# Binder design against a putative PadR family transcriptional regulator

This site on a putative PadR family transcriptional regulator asks a binder to handle several kinds of chemistry at once. Exposed strands offer backbone hydrogen bonds, arginine and lysine side chains carry positive charge on long aliphatic stems, and aromatic rings lie close by. The starting design is a 63-residue helical minibinder that lays a loop across this surface. All structures and effects on binding described here come from computation, not experiment.

Target sequence: MGMNDRGESLSPAGALPLLILRVLQSESLHGYAIAQRIHLLSREVLAVEEGLLYPTLQKMLRKGWVEAEWGISETNRKVRFYRLTRPGRAHLDQELASYGRITKAIQEVLRTA

Starting binder sequence: MTEKEKRLLEIVFEMIKKKGFFSLDVALEEMAKETGLTEKEVNKTLNENKDEIEEYALKKYGQ

Mutated positions always belong to the binder. Each design is built from and compared with the working design, the best one up to that point.

## The interface loop and its flanking contacts

Design 1 changes F to L at position 22, N to L at 43 and Y to Q at 61. In the loop, F22 rests against the target's Y54, Q58 and L61, and its backbone hydrogen-bonds to Y82. N43 hydrogen-bonds to target K78, while Y61 only grazes Q58. The combination is expected to reduce affinity sharply, and the complex cannot be modelled reliably. Leucine at 43 cannot make the side-chain hydrogen bond, but the blame could lie with any of the mutations.

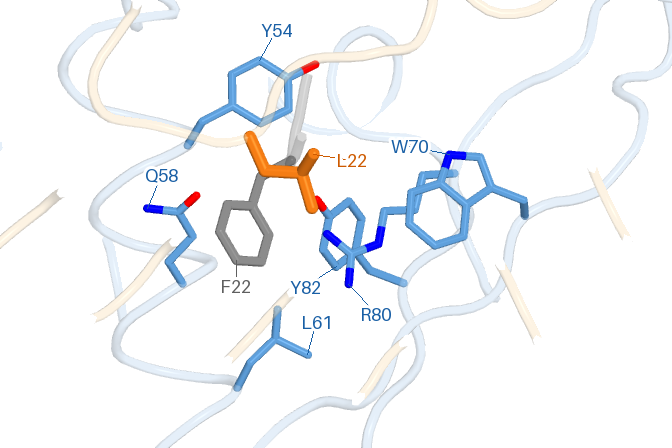
F to L at position 22 near target Y54, Q58, L61 and Y82, with the old side chain gray, the new one orange and target residues blue. Only one of the repeated predictions is pictured each time, with dashes for its possible hydrogen bonds; the text goes by what most predictions agree on, which may be fewer bonds.

Design 2 mutates E to N at position 39 and K to V at 50, both in the binder's third helix. E39 hydrogen-bonds to target N76, and K50 lies against W70. Binding is predicted to diminish, with the binder's placement uncertain. Both replacements are shorter and may fall short of those partners.

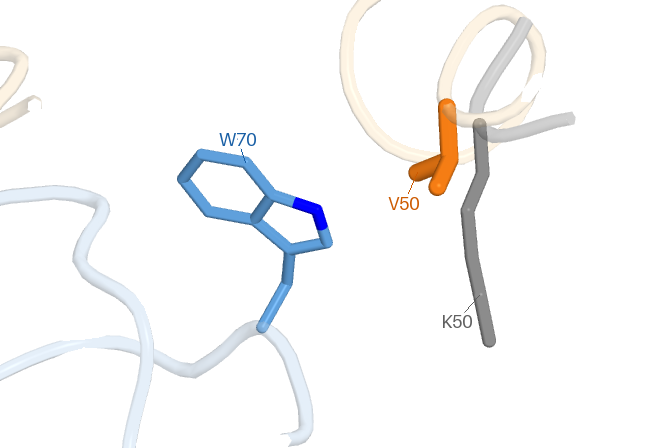
K to V at position 50, beside target W70.

Design 3 pairs F to Q at position 22 with Q to Y at 63. F22 covers the target's Y54, Q58 and L61, whereas the terminal Q63 just brushes R62. A large reduction in affinity is expected, and no dependable binding mode emerges. A polar amide may suit the partly hydrophobic patch poorly, though its effect is not isolated.

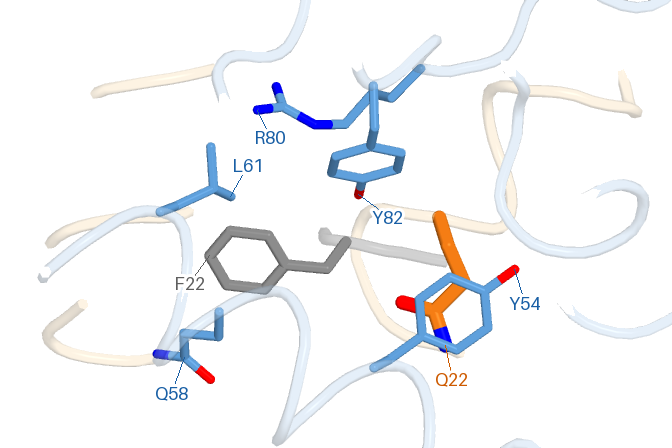
F to Q at position 22, laid onto the earlier pose, with target Y54, Q58, L61 and Y82.

Design 4 makes one mutation, F to P at position 22, replacing the ring that meets target Y54, Q58 and L61. This is predicted to diminish binding greatly and leaves the pose unresolved. Proline offers less surface and restricts the backbone, which the loop may not accommodate in this sequence context.

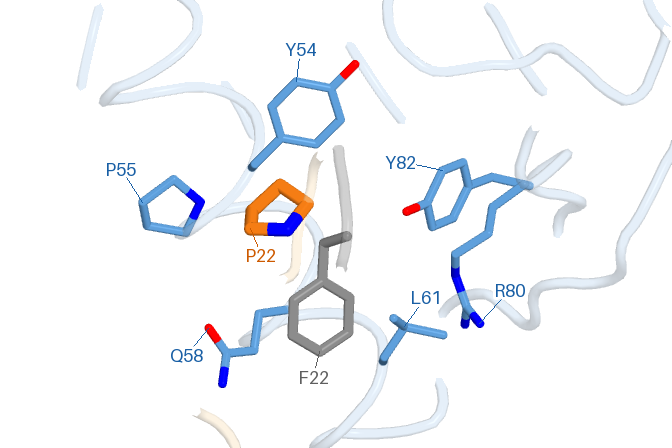
F to P at position 22, laid onto the earlier pose, with target Y54, Q58, L61 and Y82.

Design 5 changes F to Y at position 21, L to D at 24 and A to F at 27. F21 contacts target R80, L24 contacts W70, and A27 lightly touches N76 and R77. Together they are expected to reduce affinity steeply, with no trustworthy model of the complex. Placing a charge where leucine met tryptophan is one plausible cause. The starting sequence remains the working design.

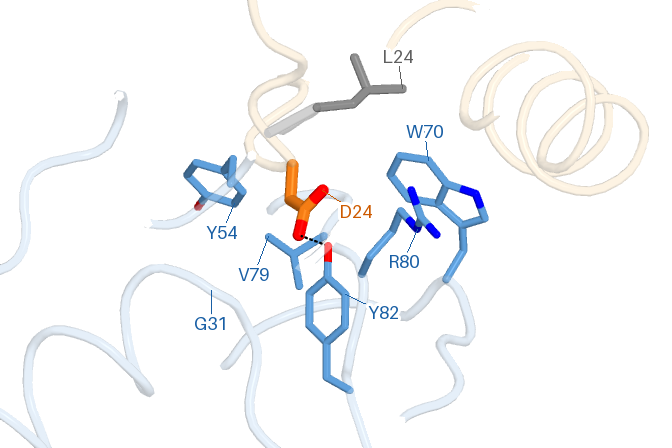
L to D at position 24, among target Y54, W70, V79, R80 and Y82.

## The strand edge around target N76 and R77

Design 6 mutates A to P at position 27, just before the binder's second helix, where alanine has only slight contact with target N76 and R77. The mutation is predicted to boost binding. P27 now sits against R77, and its ring probably also steadies the backbone between V26 and L28, which form main-chain hydrogen bonds with the target's strand. This becomes the working design.

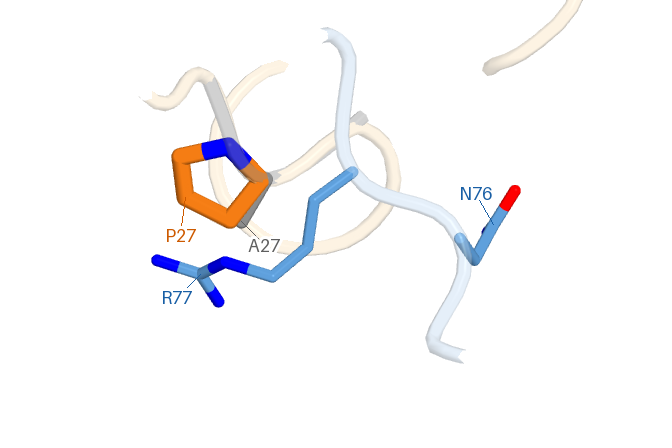
A to P at position 27, next to target N76 and R77.

Design 7 combines L to E at position 28 with E to G at 39. L28 nestles against target I72 and N76 and pairs its backbone with N76, which also hydrogen-bonds to E39. Affinity is expected to fall substantially, and the binder finds no reliable position. The pair puts a charge by an isoleucine and removes a hydrogen-bonding side chain, and either could be costly.

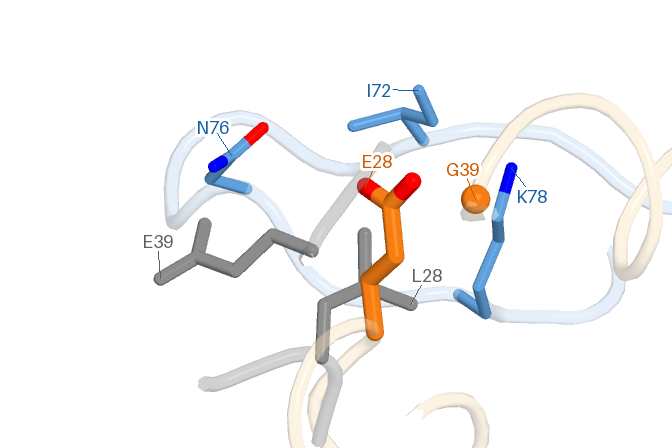
L to E at position 28 and E to G at 39, with target I72, N76 and K78.

Design 8 changes only L to F at position 28, the residue against target I72 and N76. The prediction is greatly diminished binding, without a credible pose. Since phenylalanine is also hydrophobic, shape seems to matter here: a broad, rigid ring may not fit where leucine does.

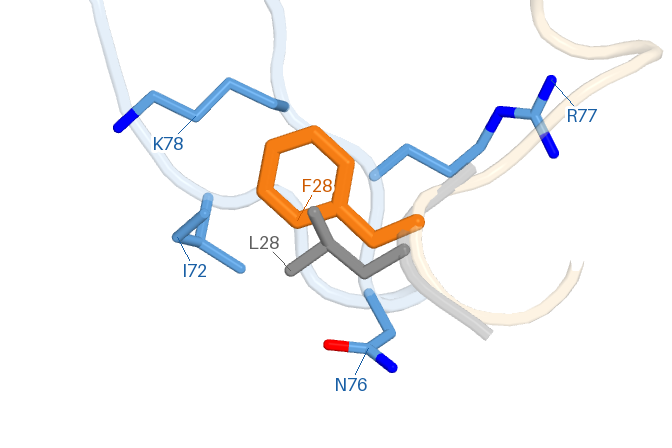
L to F at position 28, laid onto the earlier pose, with target I72, N76, R77 and K78.

## The strand face from target W70 to R80

Design 9 mutates F to L at position 21 and L to A at 24. In the working design both residues touch target W70, and F21 also meets R80. The pair is expected to reduce affinity. L21 only skims R80, A24 has no persistent target contact, and binder F22 loses its backbone hydrogen bond to target Y82. Shrinking both side chains together probably leaves this part of the loop poorly supported.

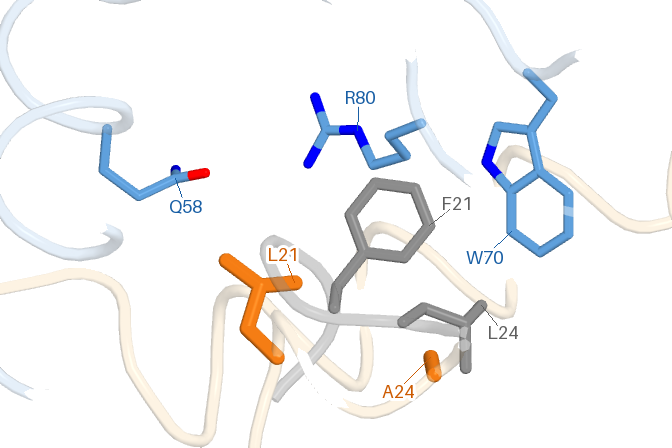
F to L at position 21 and L to A at 24, with target Q58, W70 and R80.

Design 10 changes D to K at position 25 and V to Q at 26. D25 lies against target R77 and V79 and forms a salt bridge with R77, while V26 pairs its backbone with K78. These mutations are predicted to diminish binding severely, and the docking is uncertain. Lysine may be repelled by R77, and glutamine favors an extended backbone less than valine does.

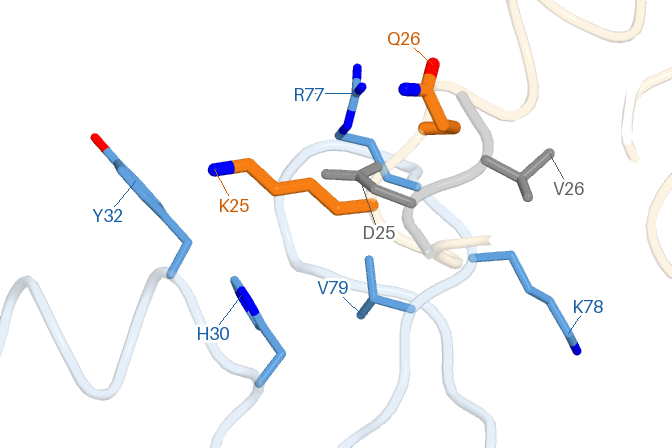
D to K at position 25 and V to Q at 26, laid onto the earlier pose, with target R77, K78 and V79.

In design 11, D to E at position 25 accompanies L to T at 28. The original residues supply the salt bridge to target R77 and the packing against I72 and N76, respectively. The expected reduction in affinity is large, and no convincing complex forms in the model. The charge at 25 is preserved, so glutamate's extra length or threonine's smaller hydrophobic surface may be responsible.

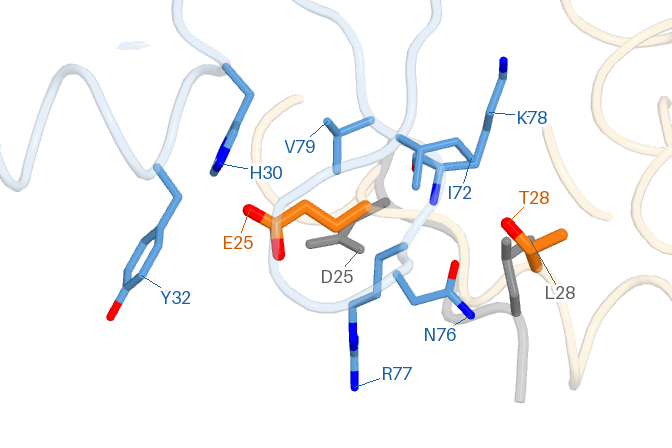
D to E at position 25 and L to T at 28, with target I72, N76, R77 and V79.

Design 12 mutates P to Q at position 27, where the ring meets target R77, and N to R at 43, where the amide hydrogen-bonds to K78. Predicted binding diminishes markedly, and the pose is indeterminate. Losing proline's rigidity and bringing a positive charge toward K78 are both plausible causes.

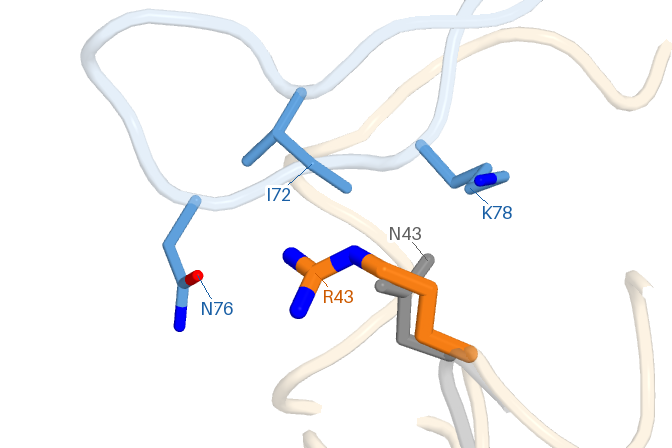
N to R at position 43, laid onto the earlier pose, with target I72, N76 and K78.

## The helical patch around target Y54

Design 13 changes S to F at position 23, L to Q at 46 and Q to E at 63. S23 touches target Y54, L46 lies along K78, and Q63 grazes Q58 and R62. This set is expected to reduce affinity. The binder shifts, with F23 meeting target Y32 and E50, Q46 still on K78 and E63 brushing R62. Binder E54 gains a salt bridge to target R80, but F22 loses its contacts with Q58 and L61 and its hydrogen bond to Y82. The bulk at 23 may be pushing the loop out of place.

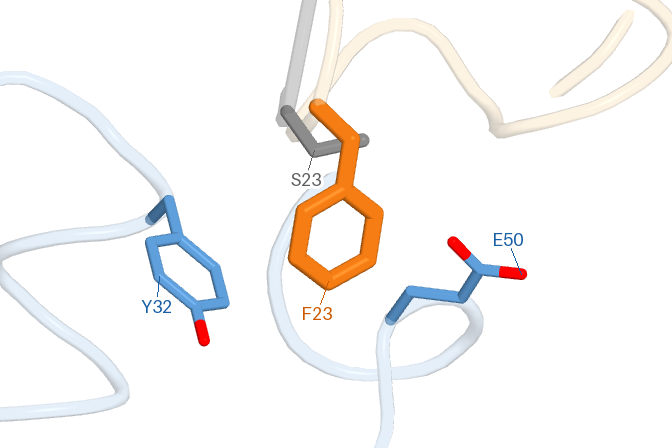
S to F at position 23 by target Y32 and E50, with the old binder laid onto the new pose.

Design 14 combines F to L at position 21 with F to P at 22. F21 rests on target W70 and R80, and F22 on Y54, Q58, L61 and R80, with its backbone bonded to Y82. The pair is predicted to boost binding. L21 keeps both of its partners, while P22 retains Y54, Q58 and the Y82 hydrogen bond.

Both mutations appeared earlier in designs predicted to bind less well, and the contacts alone do not explain the reversal. Unlike design 9, this one keeps L24, and unlike design 4, it has L21 and P27. Proline may stiffen a useful loop shape only with suitable neighbors. Both mutations join P27 in the working design.

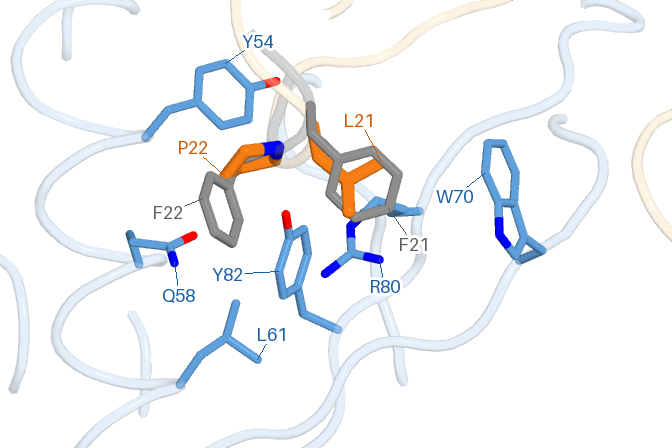
F to L at position 21 and F to P at 22, with target Y54, Q58, W70, R80 and Y82.

## The basic patch at target R77 and K78

Design 15 mutates S to Y at position 23, V to E at 26 and E to K at 39. These residues respectively touch target Y54, pair with the K78 backbone and hydrogen-bond to N76. Affinity is expected to drop heavily, and the model gives no secure placement. Added bulk at 23, loss of a strand-favoring valine and charge reversal near the basic patch could each contribute.

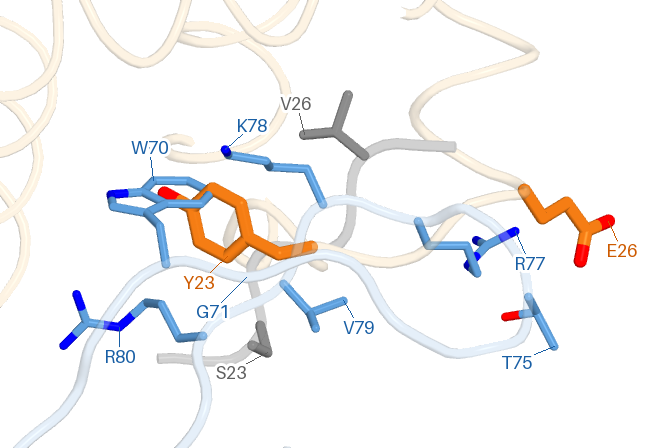
S to Y at position 23 and V to E at 26, laid onto the earlier pose, with target W70, R77, K78 and V79.

Design 16 changes D to S at position 25, N to D at 47 and E to D at 48. D25 contacts target V79 and forms a salt bridge with R77, N47 hydrogen-bonds to K78, and E48 has no lasting target contact. The combination is expected to enhance affinity. S25 hydrogen-bonds to R77, including through a backbone interaction, D47 forms a salt bridge with K78, and D48 stays clear of the target. Compact hydrogen bonding at 25 and charge pairing at 47 probably help, although neither is isolated. All three mutations are kept.

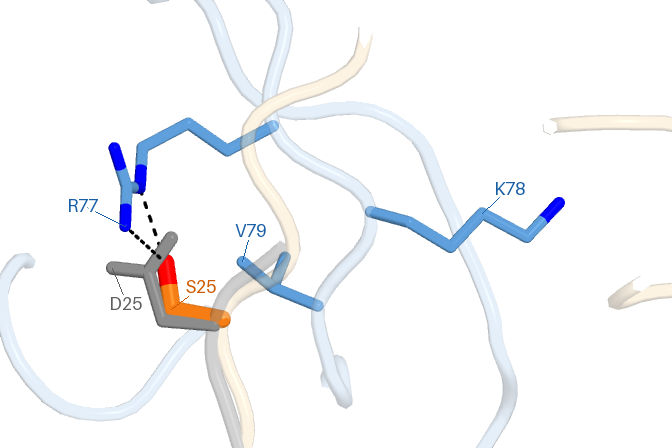
D to S at position 25, with target R77, K78 and V79.

## The assembled interface

Design 16 is the best overall. It carries L21, P22, S25, P27, D47 and D48, has a confidently modelled interface, and is predicted to bind far better than the start.

Final binder sequence: MTEKEKRLLEIVFEMIKKKGLPSLSVPLEEMAKETGLTEKEVNKTLDDNKDEIEEYALKKYGQ

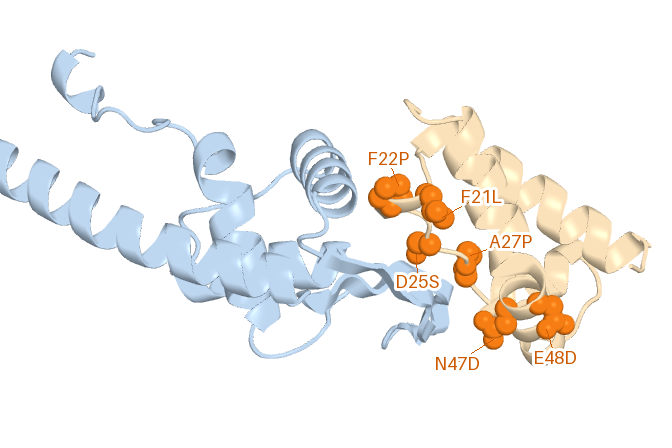
The final complex, with the target pale blue, the binder pale orange and side chains that differ from the start as orange spheres.

## What the target wants

The predictions favor a well-braced loop at binder positions 21 to 28, with backbone hydrogen bonds from P22 to target Y82, V26 to K78 and L28 to N76. Leucines at 21 and 24 cover target W70, and leucine at 28 fits against I72. Small polar serines suit 23, by Y54, and 25, by R77. Proline at 27 has the clearest individual support, whereas proline at 22 depends on its context.

On the binder's third helix, the favored arrangement has E39 hydrogen-bonding to target N76, with N43, L46 and an acidic D47 surrounding K78. Binder K50 and I53 lie against target W70. In the final model, binder E54 also engages target W70 and R80, and binder K19 pairs with target E50.

The predictions argue against phenylalanine at 28. Less firmly, because these mutations came in groups, they also disfavor aromatic bulk at 23, small or polar replacements at 24 and 28, loss of V26 or E39, and positive charge at 25, 39 or 43 near the target's basic patch.